A tyrosine, set in a loop between a histidine and an arginine, was the landmark of the site examined here on Crygm2d3, a protein of the gamma-crystallin family. The binder was a helical miniprotein of 66 residues. Its structures and all effects on binding were computed rather than measured, and they may be mistaken.

The target sequence: MKVTFFEDRNFQGRSYECMGDCGDFSSYMSRCHSCRVDSGCWMMYDQPNYMGSGYFFRRGEYADYMSMFGMNNCIRSCRMIPMYRGSYRMRIYERENFGGQMYEMMDDCDNIMDRYRMSHCQSCHVMDGHWLFYDQPHYRGRMWHFGPGQYRNFSNYGGMRFMSMRRIMDSWY

The starting binder: SDEELLEDYLRRFVRYARRKGFSAAARSAESVLRAARRSSRAFKRAYDRFADTNGNMFNGFLSKLR

Predicted structure:
């Protein structure tokens, strides 16, 4: 899986290839205005070390992603999302540390308030697959990636209130 | 309603995308609006396809509406 970053818009200027997680392009390029995702799915971050705002990128060409996506800063780090083939499963919890009401899902959810009468969730256990969580219904707003694992307190993610979730499907690779 | 709000956002996004020359994004958003006239199910399917490809751009646009 490979992504190529370019100094200038329209794939011009110096380039830098990532074939896996890349924690900091700053020492190589001060500008990064376009990129080509040759393969794979990626989380792109506007600060080094996978910090700041994250953006999900699929295979494609992005001639001016800052203008296209309304970003204020260049991509400074990226993380490869492993492809998963199989059934998807996760649990969301009303309170931190897997407390309160629990709902298990195996498919996308465009509004947890509508589906589960849950106004937000504070912890989750991703059992299978990789998922995108959004802080607004209908896959809108800011997004986070969660792979398999236990996430005990979403306050550690800027106090975000997630409202919709979707799978990162193998067909997207 | 949520659907009416999304439709309003999509109409605004179409104008924005055309102004910026993002023709494919504009056409995709227009397709969602046409589907909304048929049924809520058609709307949801079309919106999910739109979000798959244009979600970053749409979210960026909406974040600047305040």

Each mutant was made from the best design so far, called the template, and was compared with it. The starting binder, which had no reliable placement on the target, served as the initial template.

The first mutant carried tyrosine in place of Asn56 and glutamine in place of Asn59, both in the binder's third helix. Neither asparagine had a known partner on the target. Predicted binding was weaker, and the template stayed as it was. Both side chains had grown, one into an aromatic ring, but the mutant could not be placed reliably either, so no contact explained the loss.

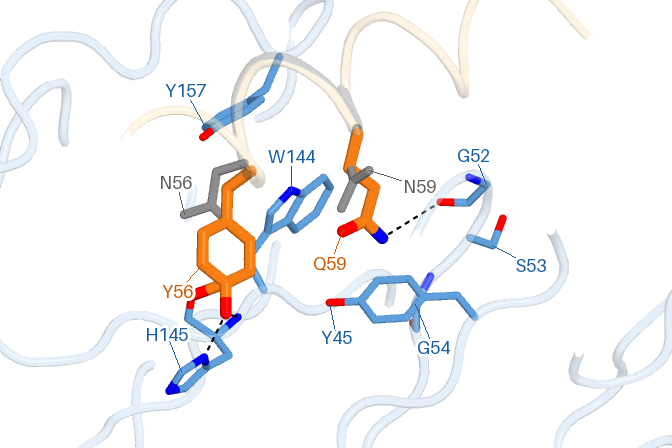
Tyrosine in place of Asn56 and glutamine in place of Asn59 near target Tyr45, Trp144 and His145, with the old binder laid onto the new pose, old side chains in gray, new ones in orange and target residues in blue. Dashes in these pictures mark polar contacts in a single prediction; only those that persist from model to model count as bonds in the text.

Next came leucine in place of Asp2, in the binder's first helix, with arginine in place of Tyr47, in its third. What the original residues touched was again unknown. The pair was expected to reduce affinity and was dropped. It made the binder more positive, but with the binding arrangement still uncertain, the loss could not be traced to charge or to either position.

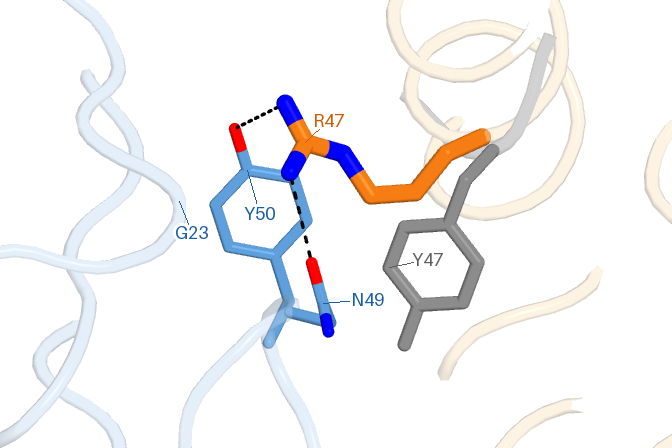
Arginine in place of Tyr47 near target Gly23, Asn49 and Tyr50, with the old binder laid onto the new pose.

Phenylalanine in place of the binder's Tyr47 was then tried alone, keeping the ring and removing the hydroxyl of a residue that had no assigned contacts. The result was a predicted loss, so tyrosine remained. This suggested that the hydroxyl was useful, although neither complex was defined well enough to reveal a partner for it.

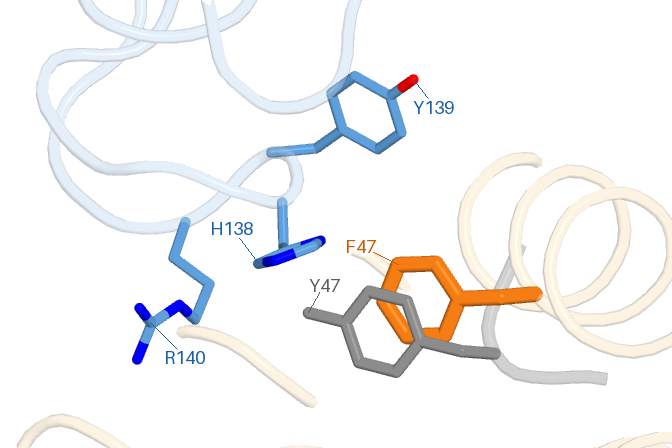
Phenylalanine in place of Tyr47, shown with target His138, Tyr139 and Arg140.

Another mutant combined methionine in place of Ala51 with tyrosine in place of Met57, two third-helix positions with no established contacts. Predicted binding was far stronger, and this mutant became the template. The binder now had a defined position, with its Met51 lying against Tyr139, the target's loop tyrosine, and its Tyr57 against Met68 and Phe69 in a target helix.

Methionine reaches much farther than alanine and can mold itself to an aromatic ring, while tyrosine offers a broad, rigid face to nonpolar neighbors. Together they probably anchored the helix on separate patches of the target. Because they arrived together, neither could be given the credit alone.

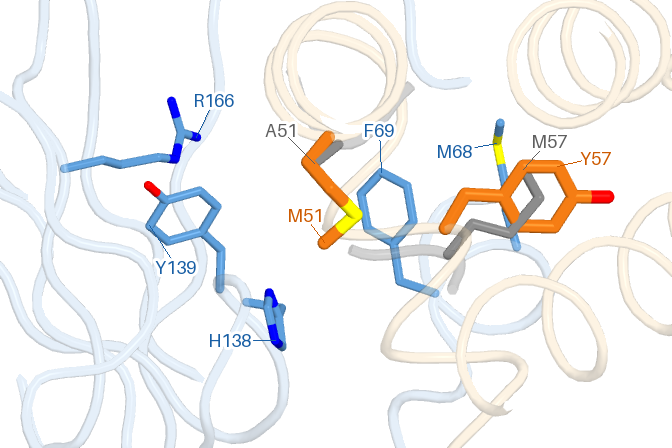
Methionine in place of Ala51 and tyrosine in place of Met57, with target Met68, Phe69, His138, Tyr139 and Arg166.

On this template, leucine went in place of Asn59 and threonine in place of Lys64, both in the third helix. The asparagine had hydrogen-bonded to the backbone of target Tyr139 and rested against target Arg140, while the lysine had touched target Gly70. The mutations were predicted to diminish binding sharply and were not kept. The binder no longer settled into a dependable position. Leucine's side chain cannot form a hydrogen bond, which may have mattered, but shortening the lysine could also have contributed.

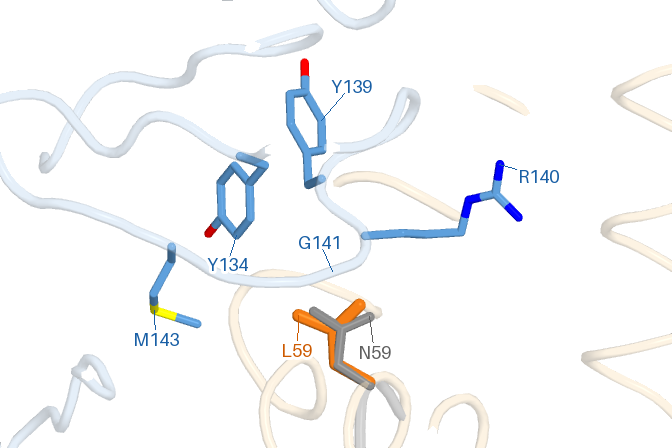
Leucine in place of Asn59 near target Tyr139, Arg140 and Gly141, with the mutant laid onto the template's pose.

Glutamine in place of Ser28, in the binder's second helix, was paired with tyrosine in place of Gly60, in its third. The serine had made no consistent contact, and the glycine had only grazed target Phe69. Predicted binding was weaker. The glutamine found no steady partner, while the tyrosine lay against target Phe69 and Gly70. Elsewhere, the backbone of binder Asp48 gained a hydrogen bond to target Arg166 and binder Asp52 met target Trp172, but binder Lys64 left target Gly70. Added contacts evidently did not guarantee a better fit.

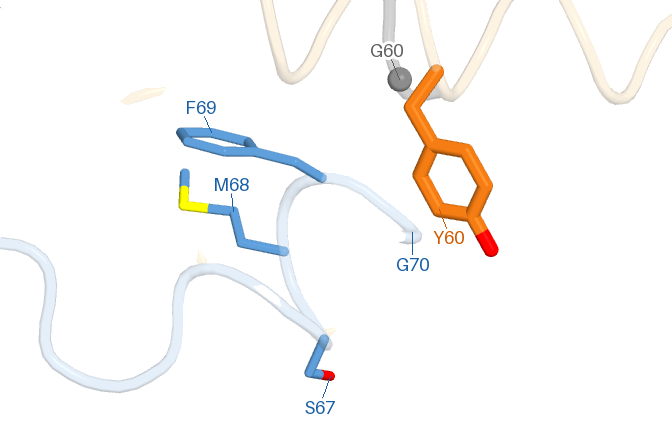
Tyrosine in place of Gly60, shown with target Ser67, Met68, Phe69 and Gly70.

Tyrosine in place of Gly60 was also tested by itself, at the same binder position that had brushed target Phe69. It was expected to reduce affinity, and glycine stayed. The ring again covered target Phe69 and Gly70, and binder Lys64 again lost its contact there, while binder Asp52 gained packing against target Arg58. The tyrosine was thus sufficient for a predicted loss, perhaps because its bulk shifted the end of the helix.

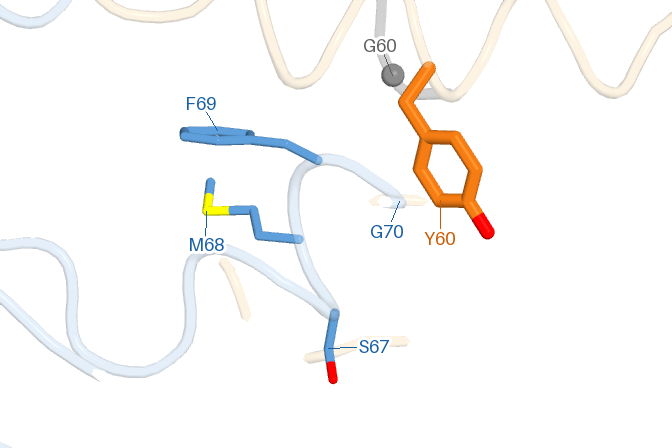
Tyrosine in place of Gly60 as a single mutation, beside target Met68, Phe69 and Gly70.

Phenylalanine in place of the binder's Tyr47 was then tried in the current template, where the tyrosine leaned on target His138 and hydrogen-bonded to its backbone. A large predicted loss followed, and the mutation was discarded. The complex became too uncertain to read contacts from. Since only the hydroxyl had been removed, its hydrogen bond probably helped fix the binder against the loop. Such bonds depend on direction as well as distance, so they can position a ring more precisely than packing alone.

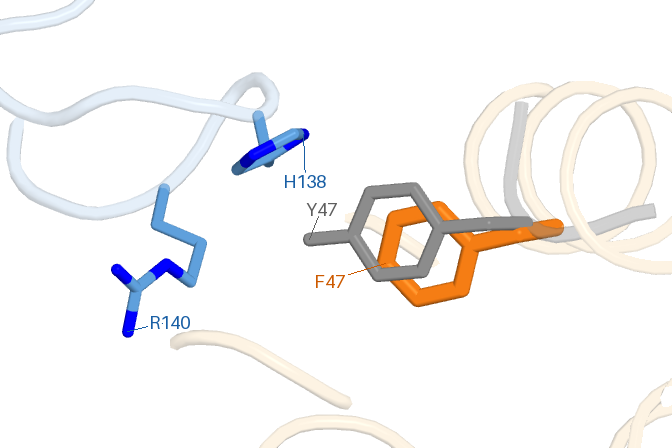
Phenylalanine in place of Tyr47, beside target His138 and Arg140.

The next mutant had tyrosine in place of Asn59 and arginine in place of Lys64. These binder residues had engaged the target's Tyr139 and Arg140, and its Gly70, respectively. Predicted binding was much weaker, and no trustworthy placement emerged. Arginine preserved the positive charge, so a bulky ring crowding the loop seemed the likelier cause, though the mutations were not separated.

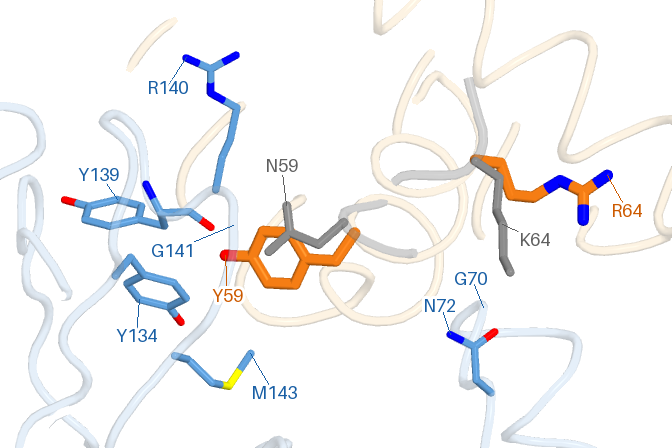
Tyrosine in place of Asn59 and arginine in place of Lys64 near target Gly70, Tyr139 and Arg140, with the mutant laid onto the template's pose.

Methionine in place of Asn56 came with histidine in place of Gly60. The binder's Asn56 had hydrogen-bonded to the backbone of Phe56, in a target strand, and touched target Phe69, which the glycine had only skimmed. The pair was expected to reduce affinity greatly and was set aside. The binder's position was left unresolved. Giving up an amide that could pair with the strand and adding bulk at the glycine were both plausible causes.

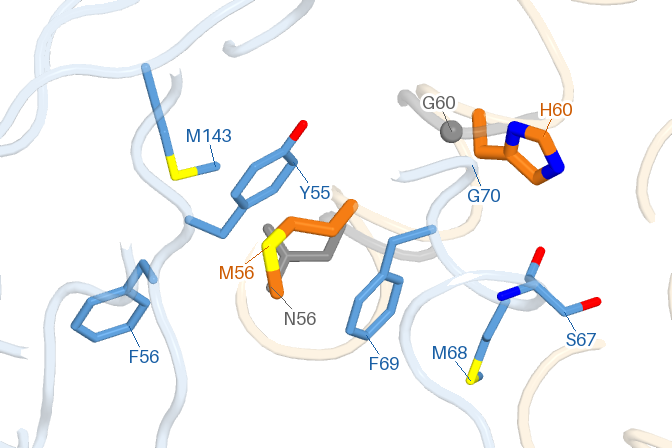
Methionine in place of Asn56 and histidine in place of Gly60, with target Tyr55, Phe56, Phe69 and Gly70.

Leucine in place of Asn56 was combined with glycine in place of Tyr57, altering the binder residues that had bonded to the target strand and covered target Met68 and Phe69. The outcome was a predicted loss. The leucine nestled among target Tyr55, Phe57, Phe69 and Met143, and the backbone of binder Asp52 gained a hydrogen bond to target Arg58, but the glycine hardly reached the tyrosine's former partners. The new nonpolar packing apparently did not repay the missing ring and amide. Glycine also tends to loosen helices, so leucine's own effect remained unknown.

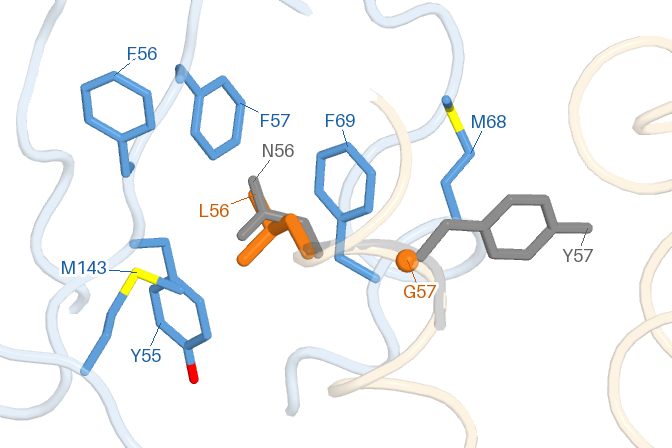
Leucine in place of Asn56 and glycine in place of Tyr57, with target Tyr55, Phe57, Met68, Phe69 and Met143.

In the binder's first helix, arginine was put in place of Tyr16, which had lightly touched target Ser67. This was predicted to diminish binding, and the template was retained. The arginine made no lasting contact, although the backbone of binder Asp52 again bonded to target Arg58. These contacts did little to explain the result.

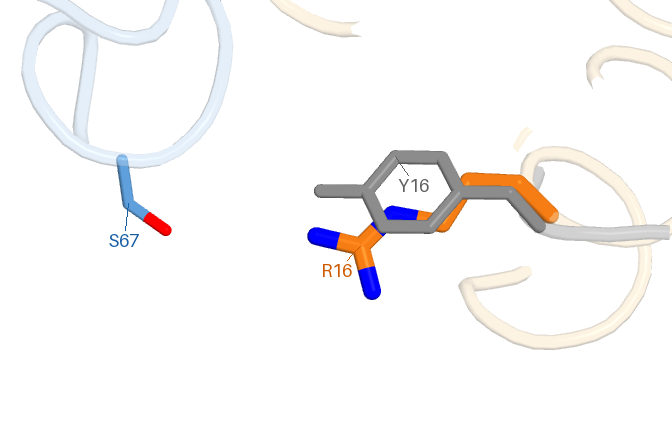
Arginine in place of Tyr16, shown with target Ser67.

Proline in place of the binder's Tyr57 replaced the ring that had rested on target Met68 and Phe69. Predicted binding was far weaker, and the mutant had no well-defined seat on the target. Proline lacks the backbone hydrogen that a helix needs and often introduces a kink. It probably disturbed the main binding helix as well as removing the aromatic contact.

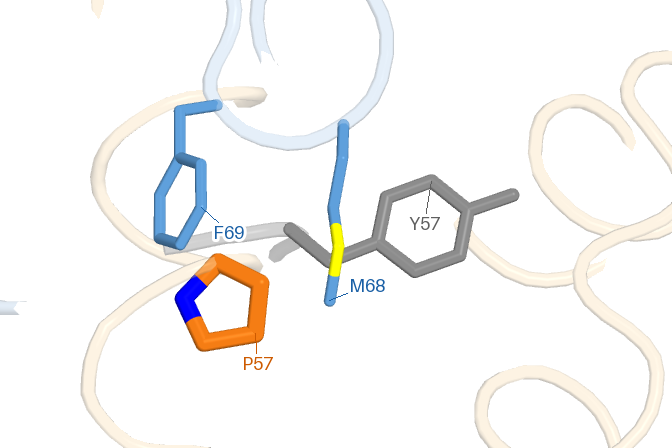
Proline in place of Tyr57, beside target Met68 and Phe69.

Glutamine in place of Leu6, in the binder's first helix, was tried with phenylalanine in place of Met51. The leucine had lain against target His138 and the methionine against target Tyr139. The predicted loss was large, and both original residues stayed. No new contacts could be assigned with confidence. Glutamine may have been too polar for the leucine's role, or a rigid ring may have fitted the loop less well than flexible methionine.

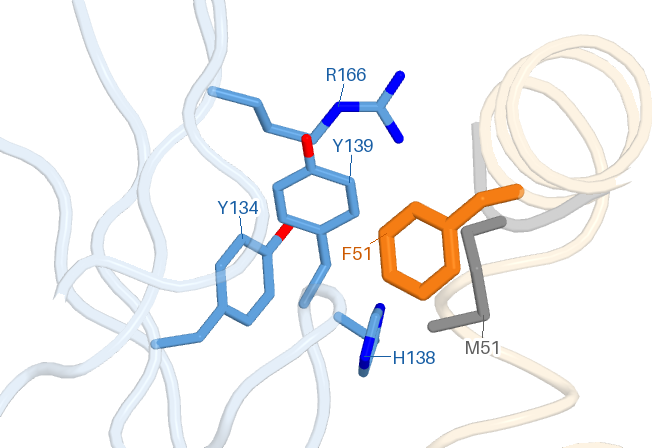
Phenylalanine in place of Met51, with target Tyr134, His138, Tyr139 and Arg166.

A further mutant carried glutamate in place of Asp52 and tyrosine in place of Asn59. The binder's aspartate had formed salt bridges with target Arg58 and Arg166, and its asparagine had bonded to the backbone of target Tyr139. The pair was predicted to diminish binding severely, and the arrangement of the complex became uncertain. Glutamate kept the charge but may have carried it too far out. However, the same tyrosine had appeared in an earlier large predicted loss and could have been responsible by itself.

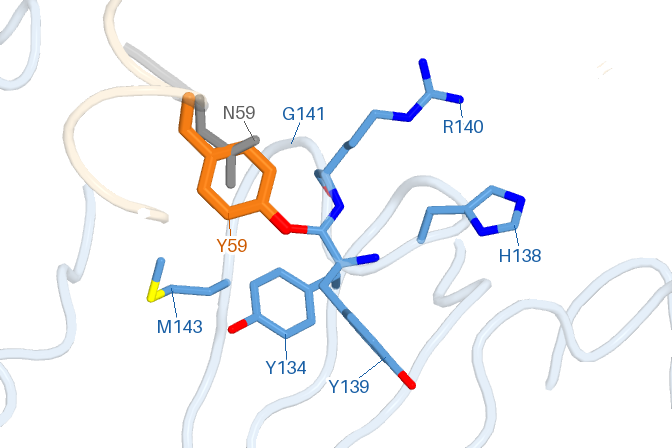
Tyrosine in place of Asn59 near target His138, Tyr139 and Arg140, with the mutant laid onto the template's pose.

Phenylalanine in place of Met51 was next joined by glutamate in place of Asn59. Both binder residues had contacted target Tyr139, and the asparagine had also touched target Arg140. Predicted binding was much weaker, leaving the template unchanged. The mutant could not be positioned reliably, despite offering an acid near that arginine. Both mutants with phenylalanine at position 51 had fared badly, consistent with a poor fit for the ring, but each had carried another mutation.

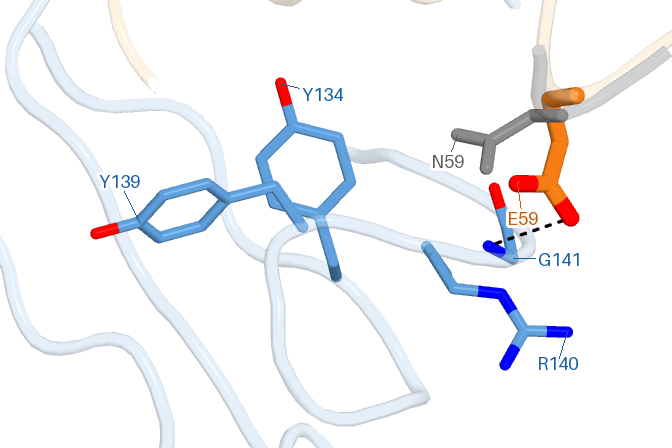
Glutamate in place of Asn59, with target Tyr134, Tyr139, Arg140 and Gly141.

Valine in place of Asp48 altered a residue in the binder's third helix that had made only glancing contact with target Tyr139. It was expected to enhance affinity greatly, and the mutant became the template. The valine fitted against target Tyr139 and Arg166, while binder Tyr47 gained packing on that tyrosine and binder Asp52 on that arginine. Aspartate is costly to strip of water and had formed no salt bridge here, so a compact nonpolar group probably let the helix sit more snugly on the loop.

The predicted gain came even though binder Asn59 lost its hydrogen bond to target Tyr139, binder Lys64 left target Gly70, and binder Arg66 approached the like charge of target Arg140. Those lost contacts were evidently dispensable in this setting.

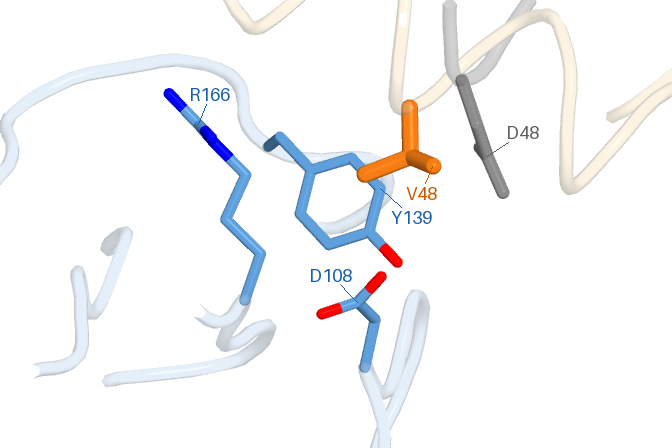
Valine in place of Asp48, with target Asp108, Tyr139 and Arg166.

That mutant was the best design overall, carrying valine in place of Asp48, methionine in place of Ala51 and tyrosine in place of Met57. Its interface was modelled with confidence, and its predicted binding was far stronger than that of the starting binder.

The final binder: SDEELLEDYLRRFVRYARRKGFSAAARSAESVLRAARRSSRAFKRAYVRFMDTNGNYFNGFLSKLR

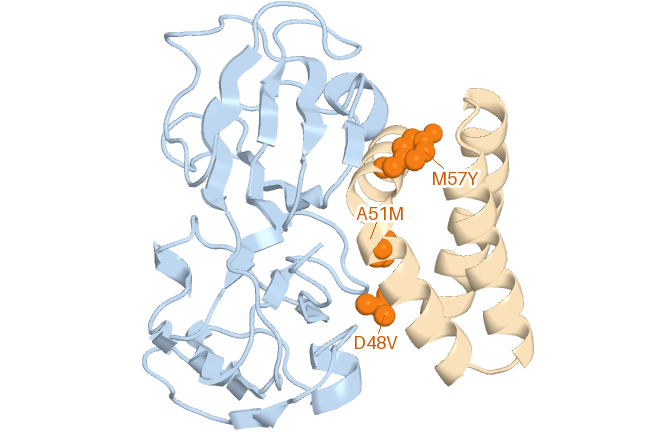
The whole final complex, with the target in pale blue, the binder in pale orange and the side chains that differ from the start as orange spheres.

Against this target, the predictions favored a helix spanning the Tyr139 loop and the nonpolar patch at Met68 and Phe69. At the loop, they favored a compact nonpolar valine at binder position 48, a flexible methionine at 51, and a tyrosine at 47 whose hydroxyl could reach the backbone of target His138. At the patch, they favored an aromatic ring at binder position 57. In between, binder Asp52 paired with target Arg58 and Arg166, and binder Asn56 bonded to the backbone of target Phe56, although neither short polar residue was mutated alone. Around the edges, the binder's Asp2 and Leu6 met target His138, its Phe22 met target Met68, and its Leu62 met target Arg140.

The predictions disfavored removing the hydroxyl at binder position 47, or placing proline at 57, tyrosine at 60 or arginine at 16. With less certainty, since the evidence came from paired mutations, they also disfavored phenylalanine at 51, glycine at 57 and replacement of the asparagines at 56 and 59.